Substitutions in a minibinder against a Bacillaceae BMC domain-containing protein

Target, a BMC domain-containing protein from Bacillaceae: MRKTVGMIETIGIATAIEATDRMLKTADVKLFQVNKTDPALITTYIAGDVTAVYAAIEVGKQTAEQTGALVAYSVISAADGQTLERLIVE

Starting binder, 91 residues: SNFDFSNNEARNLFVLLKQAAKLGSEDGGYDVEQVRNIYRKIFERIFELVGAEEAQLFADDLLEELAEDPEVDEAVIDFYREVFEEVKREQ

Structure prediction before any mutation:
């Protein structure tokens, strides 16, 4: 089964952690990576069924918007297994 | 690993805390108390999900993994430990 990948990019660690926590509570998704790019862009990646990822991303987007810290978000439906493996970080 | 990762939300929160530890701290843009409160809520959630005994195993495994990771600052490990113990006392 192909998985959908969602991405949300925020300013600052506090907003990133709060948005991620709310995303994980809202839907049955798997967090697989959190990256930081200078000067303070934090990117969070989740995977799951398409409906779960869209629900999670909507909540994460709304959380980040409340503080004005949302930069970007994206959803890639039906991502293949090789793409997911390259995004997974230990 | 001593912690039982069968609970999906707890597994996700373990990954979140591990990944966040590598990000370091951000000065100047955050209220330190706000950041601390976010981590408190995460640990409180772990206690809710798995109970006190499993929450202790969660913390032990997390802190051990962070201590073995050269990219993780000892100050972050001390912070995680302090917040966990604070939450534990409130249980």

The site combined a helical face of the target, from Ile13 to Lys25, with a short loop, the strand from Lys30 to Lys36, and Ile42 on another strand. The binder's first helix lay across both helix and strand, with Asn12 near target Leu31 and Leu23 near target Ile13. The following loop and second helix mainly met the helical face. All structures and outcomes here were computed predictions, and none was tested by experiment. Each variant was made from the best design up to that point, called the parent sequence.

L23W, in the first helix, ranked lower than the starting sequence. Binder Leu23 had rested among target Ile13, Lys36 and Ile42, with a backbone hydrogen bond to Lys36. With tryptophan, the binder could not be placed reliably on the target. The rigid indole was probably too bulky for this space.

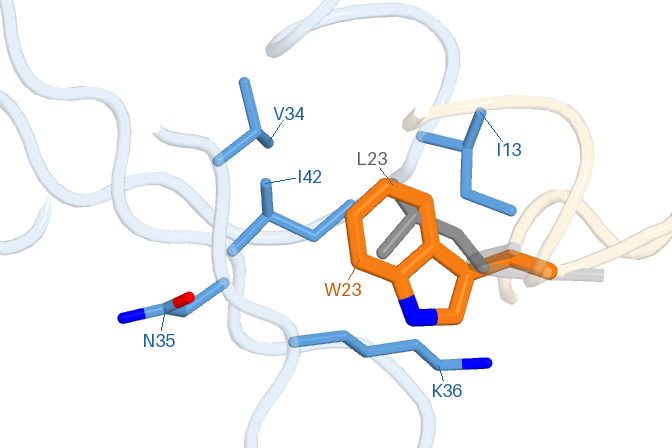
L23W, with the old side chain in gray, the new one in orange, and target Ile13, Val34, Asn35, Lys36 and Ile42 in blue. Here and below, any dashes link polar atoms that lie close in one sampled model; some don't hold up in repeat predictions, and the text doesn't count them.

L23M ranked about level with the parent sequence. Methionine kept the leucine's contacts and also reached target Val34 and Asn35, while binder Asn12 picked up target Leu31. A flexible hydrophobic chain seemed to fit, but the wider contact brought no advantage, and leucine stayed.

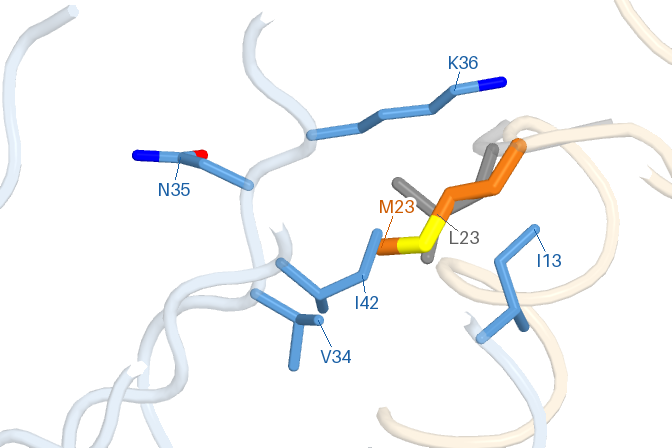
L23M among target Ile13, Val34, Asn35, Lys36 and Ile42.

E26M, at the end of the first helix, left the ranking essentially unchanged. Binder Glu26 had lain against target Ile13 and hydrogen-bonded to its backbone, whereas methionine only grazed that residue. The bond apparently contributed little, perhaps because water could serve the same groups equally well. The substitution was not kept.

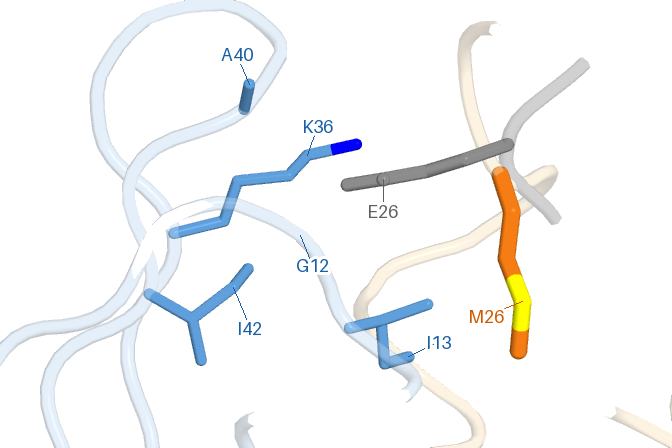
E26M near target Gly12, Ile13, Lys36, Ala40 and Ile42.

L23I+D27E ranked far higher and became the parent sequence. Binder Ile23 lost the backbone hydrogen bond to target Lys36, but retained the leucine's packing partners and added Val34 and Asn35. In the binder's loop, Asp27 had made no lasting contact, and the longer Glu27 just reached the oppositely charged target Lys36. Elsewhere, binder Asn8 gained a hydrogen bond to the backbone of target Val29 and binder Asn12 met target Leu31, although binder Tyr30 left target Ala14 and binder Glu9 approached the like charge of target Asp21. Since methionine had reached the same residues without benefit, the gain may have come from isoleucine's branched shape, glutamate's reach, or both.

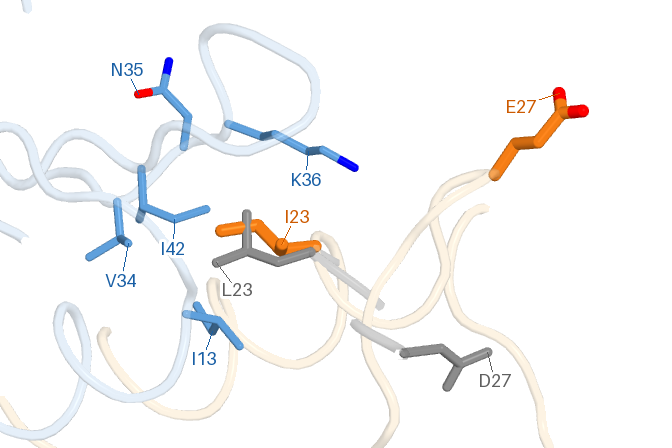
L23I+D27E with target Ile13, Val34, Asn35, Lys36 and Ile42.

With N12D+I42L, the design ranked far lower. Binder Asn12 had hydrogen-bonded to the backbone of target Val29 and Leu31. Aspartate kept only the Leu31 bond, and binder Asn8 lost its bonds to target Asp28 and Val29. In the second helix, binder Leu42 pressed more closely on target Ile17 and Asp21 than isoleucine had. A charged aspartate cannot donate a hydrogen bond as the asparagine amide can, which could explain the drop, but neither substitution was tested alone.

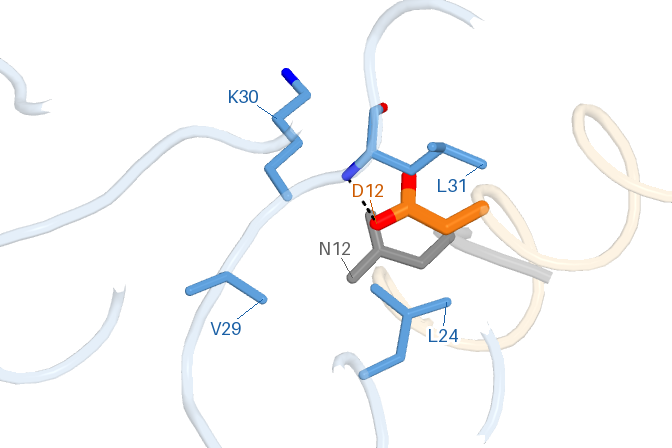
N12D beside target Leu24, Val29, Lys30 and Leu31.

I38L, in the second helix, ranked higher and was carried forward. In the parent sequence, Ile38 had touched target Ala14 and Ile17, and leucine covered Glu18 as well. Moving the branch point away from the backbone may have improved the fit against the target helix, and leucine is also generally more at home in a helix than isoleucine.

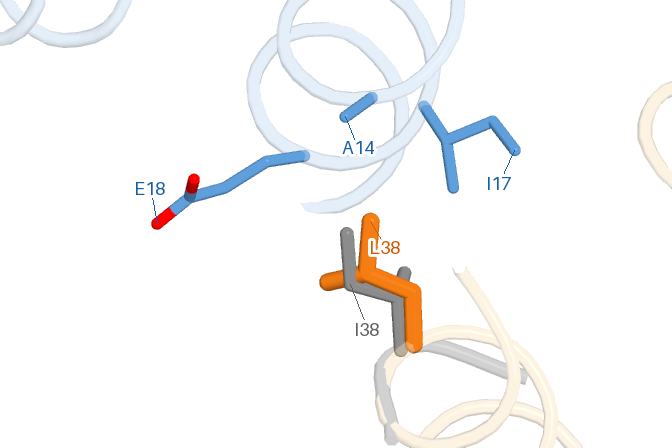
I38L against target Ala14, Ile17 and Glu18.

G24L ranked higher and joined the parent sequence. Binder Gly24, in the first helix, had had no consistent partner, while the new leucine lay against target Ile13. Along the same helix, binder Ala20 met target Ile17, and binder Gln19 exchanged its packing on target Val34 for contact with Gln33 and a hydrogen bond to the Val34 backbone. Leucine probably both covered hydrophobic surface and steadied the helix by replacing a flexible glycine.

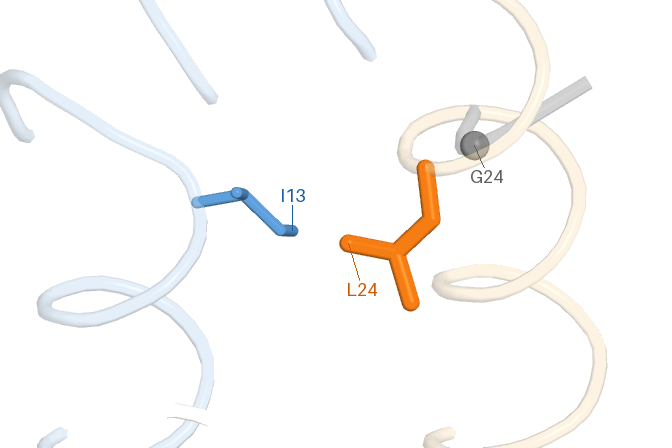
G24L next to target Ile13.

R45K, in the second helix, ranked lower. Binder Arg45 had leaned on target Lys25 despite their shared positive charge, and lysine instead formed a salt bridge with target Asp21. Binder Arg11 also moved against the like-charged target Lys30, and binder Glu27 bonded to the backbone of target Ala40. These contacts did not readily explain the loss, since the local change looked favorable. Arginine was retained.

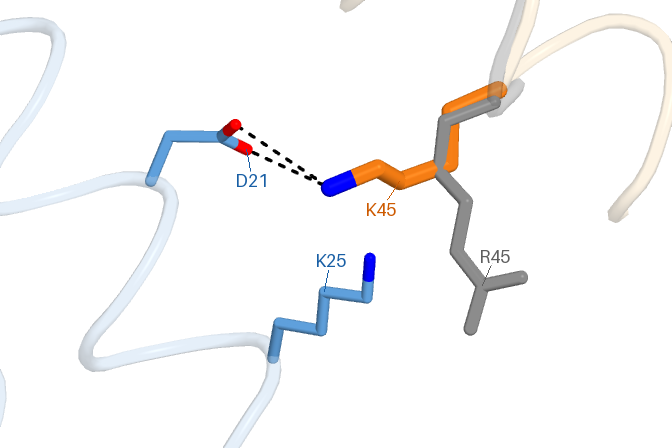
R45K with target Asp21 and Lys25.

E9K, a charge reversal early in the first helix, made no appreciable difference to the ranking and was set aside. Binder Glu9 had only brushed target Leu24 and Lys25, and lysine found no stable partner. Binder Arg11 gained contacts with target Lys30 and Leu31, while binder Asn8 lost target Asp28 and binder Leu38 lost target Ala14. Position 9 seemed too peripheral for its charge to matter much.

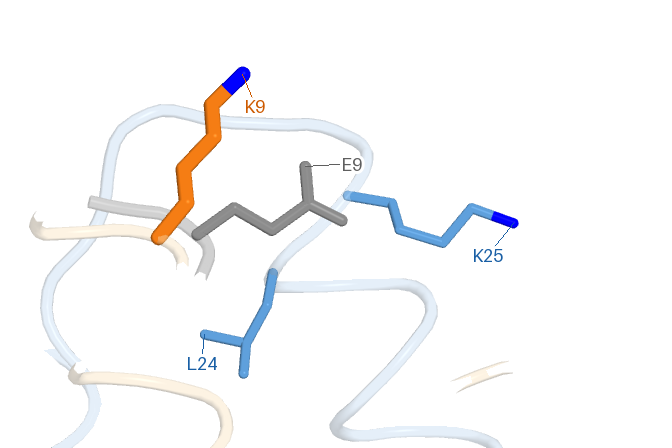
E9K near target Leu24 and Lys25.

V35M+L38S, both in the second helix, ranked lower. Binder Val35 had touched only target Ala14, and methionine extended to Ile13 and Ile17. Binder Ser38, however, kept just a glancing contact with target Ile17, where leucine had covered Ala14, Ile17 and Glu18. Binder Gln34 also came away from target Ala14. Trading a hydrophobic side chain for a small polar one was a plausible cause, though methionine could have contributed.

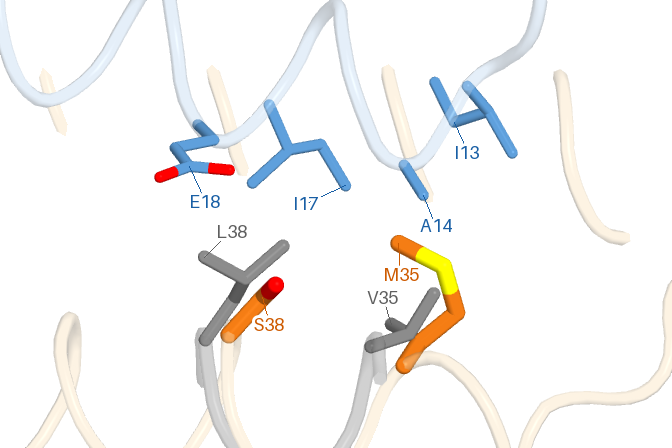
V35M+L38S facing target Ile13, Ala14, Ile17 and Glu18.

The variant E9W+V35Y ranked far lower than the parent sequence. Binder Trp9 lost the glutamate's faint contacts and settled nowhere on the target. Binder Tyr35 added target Ile13 to the valine's contact with Ala14, but binder Gln34 and Ile42 lost their packing on target Ala14 and Asp21, respectively. The large ring may have nudged the second helix out of position, although a cost from an exposed tryptophan could not be excluded.

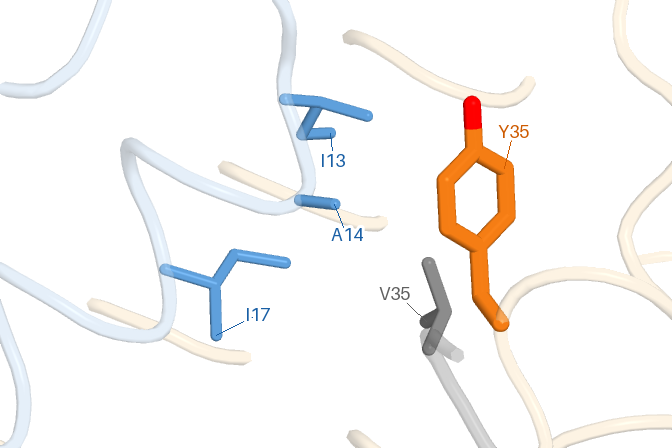
V35Y beside target Ile13, Ala14 and Ile17.

Y39F, in the second helix, ranked about the same, so tyrosine stayed. Either ring rested on target Ile17, suggesting that the hydroxyl was dispensable. Other changes appeared to balance: binder Leu16 replaced binder Ile42 against target Asp21, and binder Gln19 returned to packing on target Val34 at the expense of its hydrogen bond and its Gln33 contact.

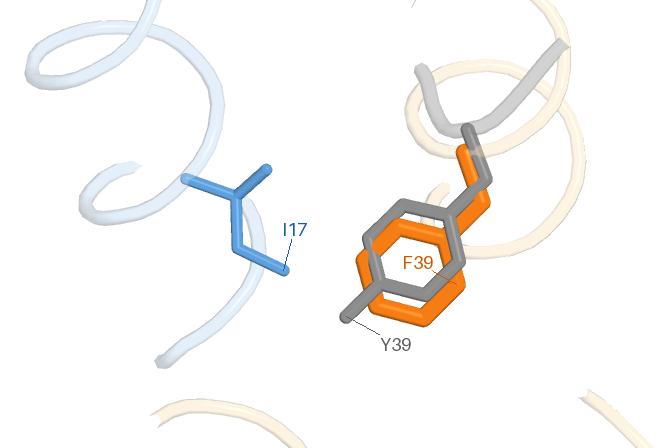
Y39F against target Ile17.

N12E produced no clear change in rank and was not carried forward. Glutamate kept the hydrogen bond to the backbone of target Leu31, but the bonds from binder positions 8 and 12 to target Val29 disappeared. Binder Glu9 and Leu13 settled against target Leu24, and binder Leu16 against target Leu31, possibly in compensation. A negative charge here and the loss of the Val29 bonds were therefore unlikely to be the whole explanation for N12D+I42L.

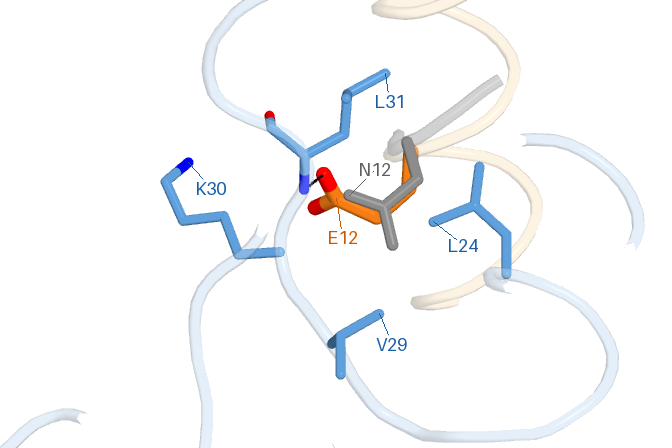
N12E with target Leu24, Val29, Lys30 and Leu31.

Q19F, in the first helix, ranked on a par with the parent sequence. Binder Gln19 had touched target Gln33 and bonded to the Val34 backbone. Phenylalanine instead spread over target Phe32, Gln33 and Val34, and binder Leu16 gained target Leu31. Broader packing along the strand seemed to offset the lost hydrogen bond, and glutamine remained.

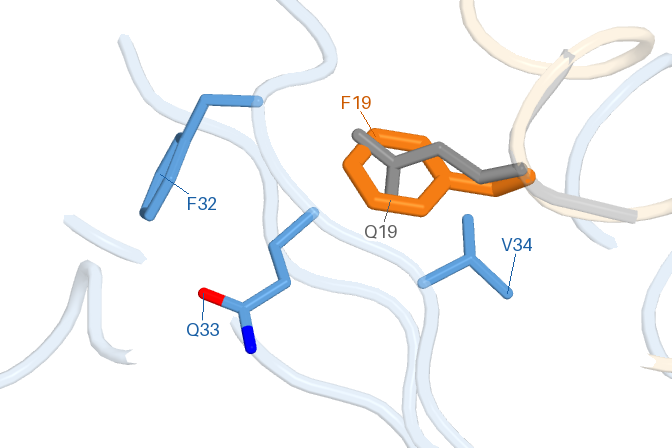
Q19F along target Phe32, Gln33 and Val34.

After L24M, the ranking was much as before. Methionine covered target Ile13 as binder Leu24 had, so either hydrophobic chain appeared adequate. Binder Glu27 gained a hydrogen bond to the backbone of target Ala40 and binder Val35 reached target Ile17, without evident benefit. Leucine was kept.

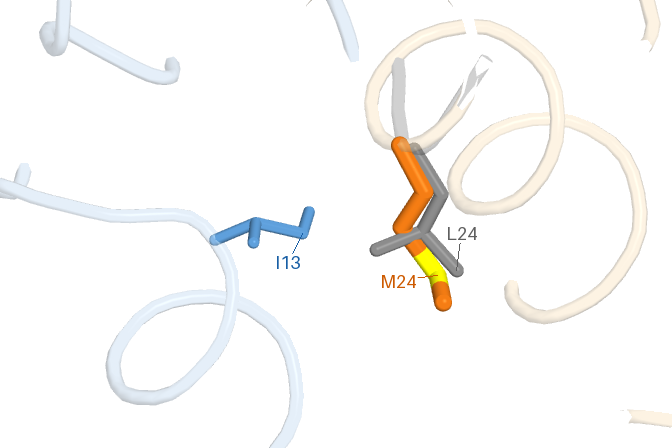
L24M beside target Ile13.

N12K+Y30F ranked far lower. Binder Lys12 bonded to the backbone of target Leu24, Ala27 and Val29, giving up the asparagine's contacts with Lys30 and Leu31. Binder Asn8 lost its bonds to target Asp28 and Val29, and binder Ile23 left target Ile42. In the loop, binder Phe30 lay on target Ile13 just as tyrosine had. The larger rearrangement pointed toward lysine, whose side chain can donate hydrogen bonds but cannot accept them, yet the pair did not isolate its effect.

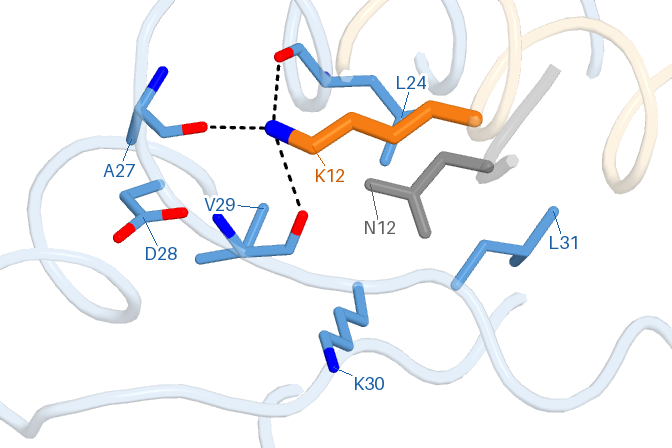
N12K among target Leu24, Ala27, Asp28, Val29, Lys30 and Leu31.

A20Q+V35Y, one substitution in each of the first two helices, ranked far lower. Binder Ala20 had sat against target Ile17, and binder Val35 against target Ala14. The variant gave no dependable arrangement of the complex, so its contacts could not be read. Both substitutions enlarged small side chains facing the target helix, making crowding a reasonable guess. V35Y had also been part of an earlier large drop, but was never tested alone.

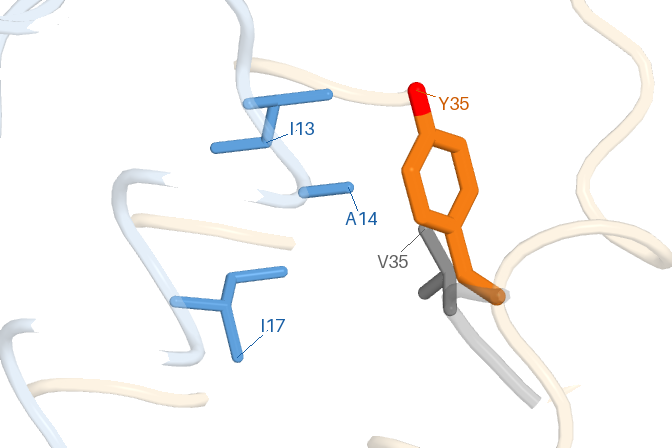
V35Y, with the variant overlaid on the parent sequence's pose, near target Ile13, Ala14 and Ile17.

E26D ranked about equal to the parent sequence and was not adopted. Binder Glu26 had by this stage only skimmed target Lys36, whereas aspartate formed a salt bridge with it. Charge pairs at the rim of an interface compete with water, which may be why this one added nothing evident.

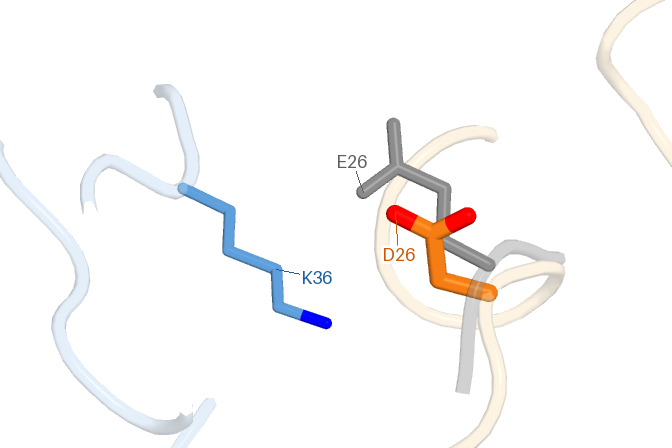
E26D next to target Lys36.

V15N+E27F ranked far lower. In the parent sequence, Val15 in the first helix had rested on target Leu31, and Glu27 in the loop had come to form a salt bridge with target Lys36. The variant's position on the target was too uncertain to assign contacts. Making a hydrophobic contact polar and removing a charge partner could each have hurt, and their shares could not be separated.

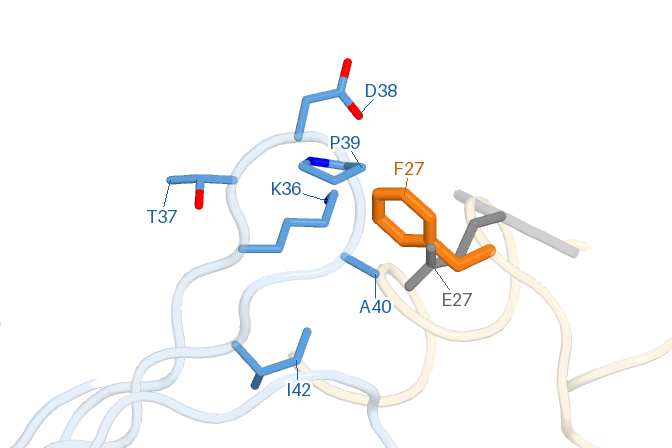
E27F near target Lys36, Thr37, Asp38, Pro39, Ala40 and Ile42.

The best design of the series carried L23I+G24L+D27E+I38L. It ranked far higher than the start, and its interface was predicted with confidence.

Final sequence: SNFDFSNNEARNLFVLLKQAAKILSEEGGYDVEQVRNLYRKIFERIFELVGAEEAQLFADDLLEELAEDPEVDEAVIDFYREVFEEVKREQ

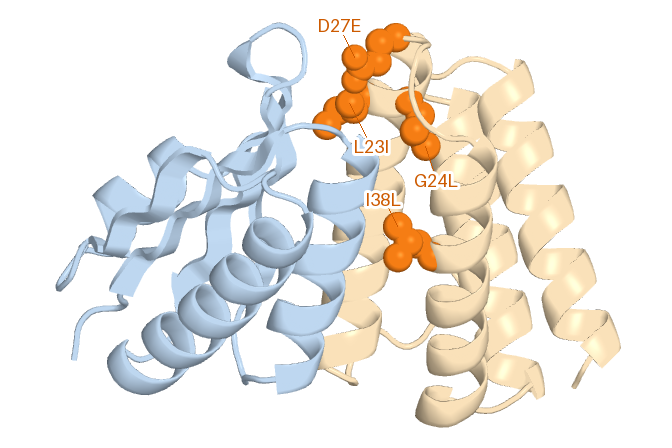
The whole final complex, with the target in pale blue, the binder in pale orange, and the side chains changed by L23I+G24L+D27E+I38L as orange spheres.

Overall, the predictions favored hydrophobic side chains of moderate size around target Ile13, Ala14 and Ile17. On the binder, that meant leucine or methionine at 24, leucine at 38, and isoleucine at 23, which bridged to the target's strands. Ile23 was favored together with Glu27, the eventual partner of target Lys36. Small Ala20 and Val35 and an aromatic ring at 39 completed this patch. At the other end, binder Asn8 and Asn12 bonded to the target backbone, with glutamate tolerated at 12, while binder Val15 covered target Leu31. Arginine was preferred to lysine at 45.

The predictions disfavored tryptophan at binder position 23. On the weaker evidence of paired substitutions, they also argued against enlarging 20 to glutamine or 35 to tyrosine, making 15 or 38 polar, placing aspartate or lysine at 12, and replacing the acid at 27 with phenylalanine. Single substitutions at 9, 19 and 26 changed little, and an added contact or salt bridge was not in itself enough to raise a design's rank.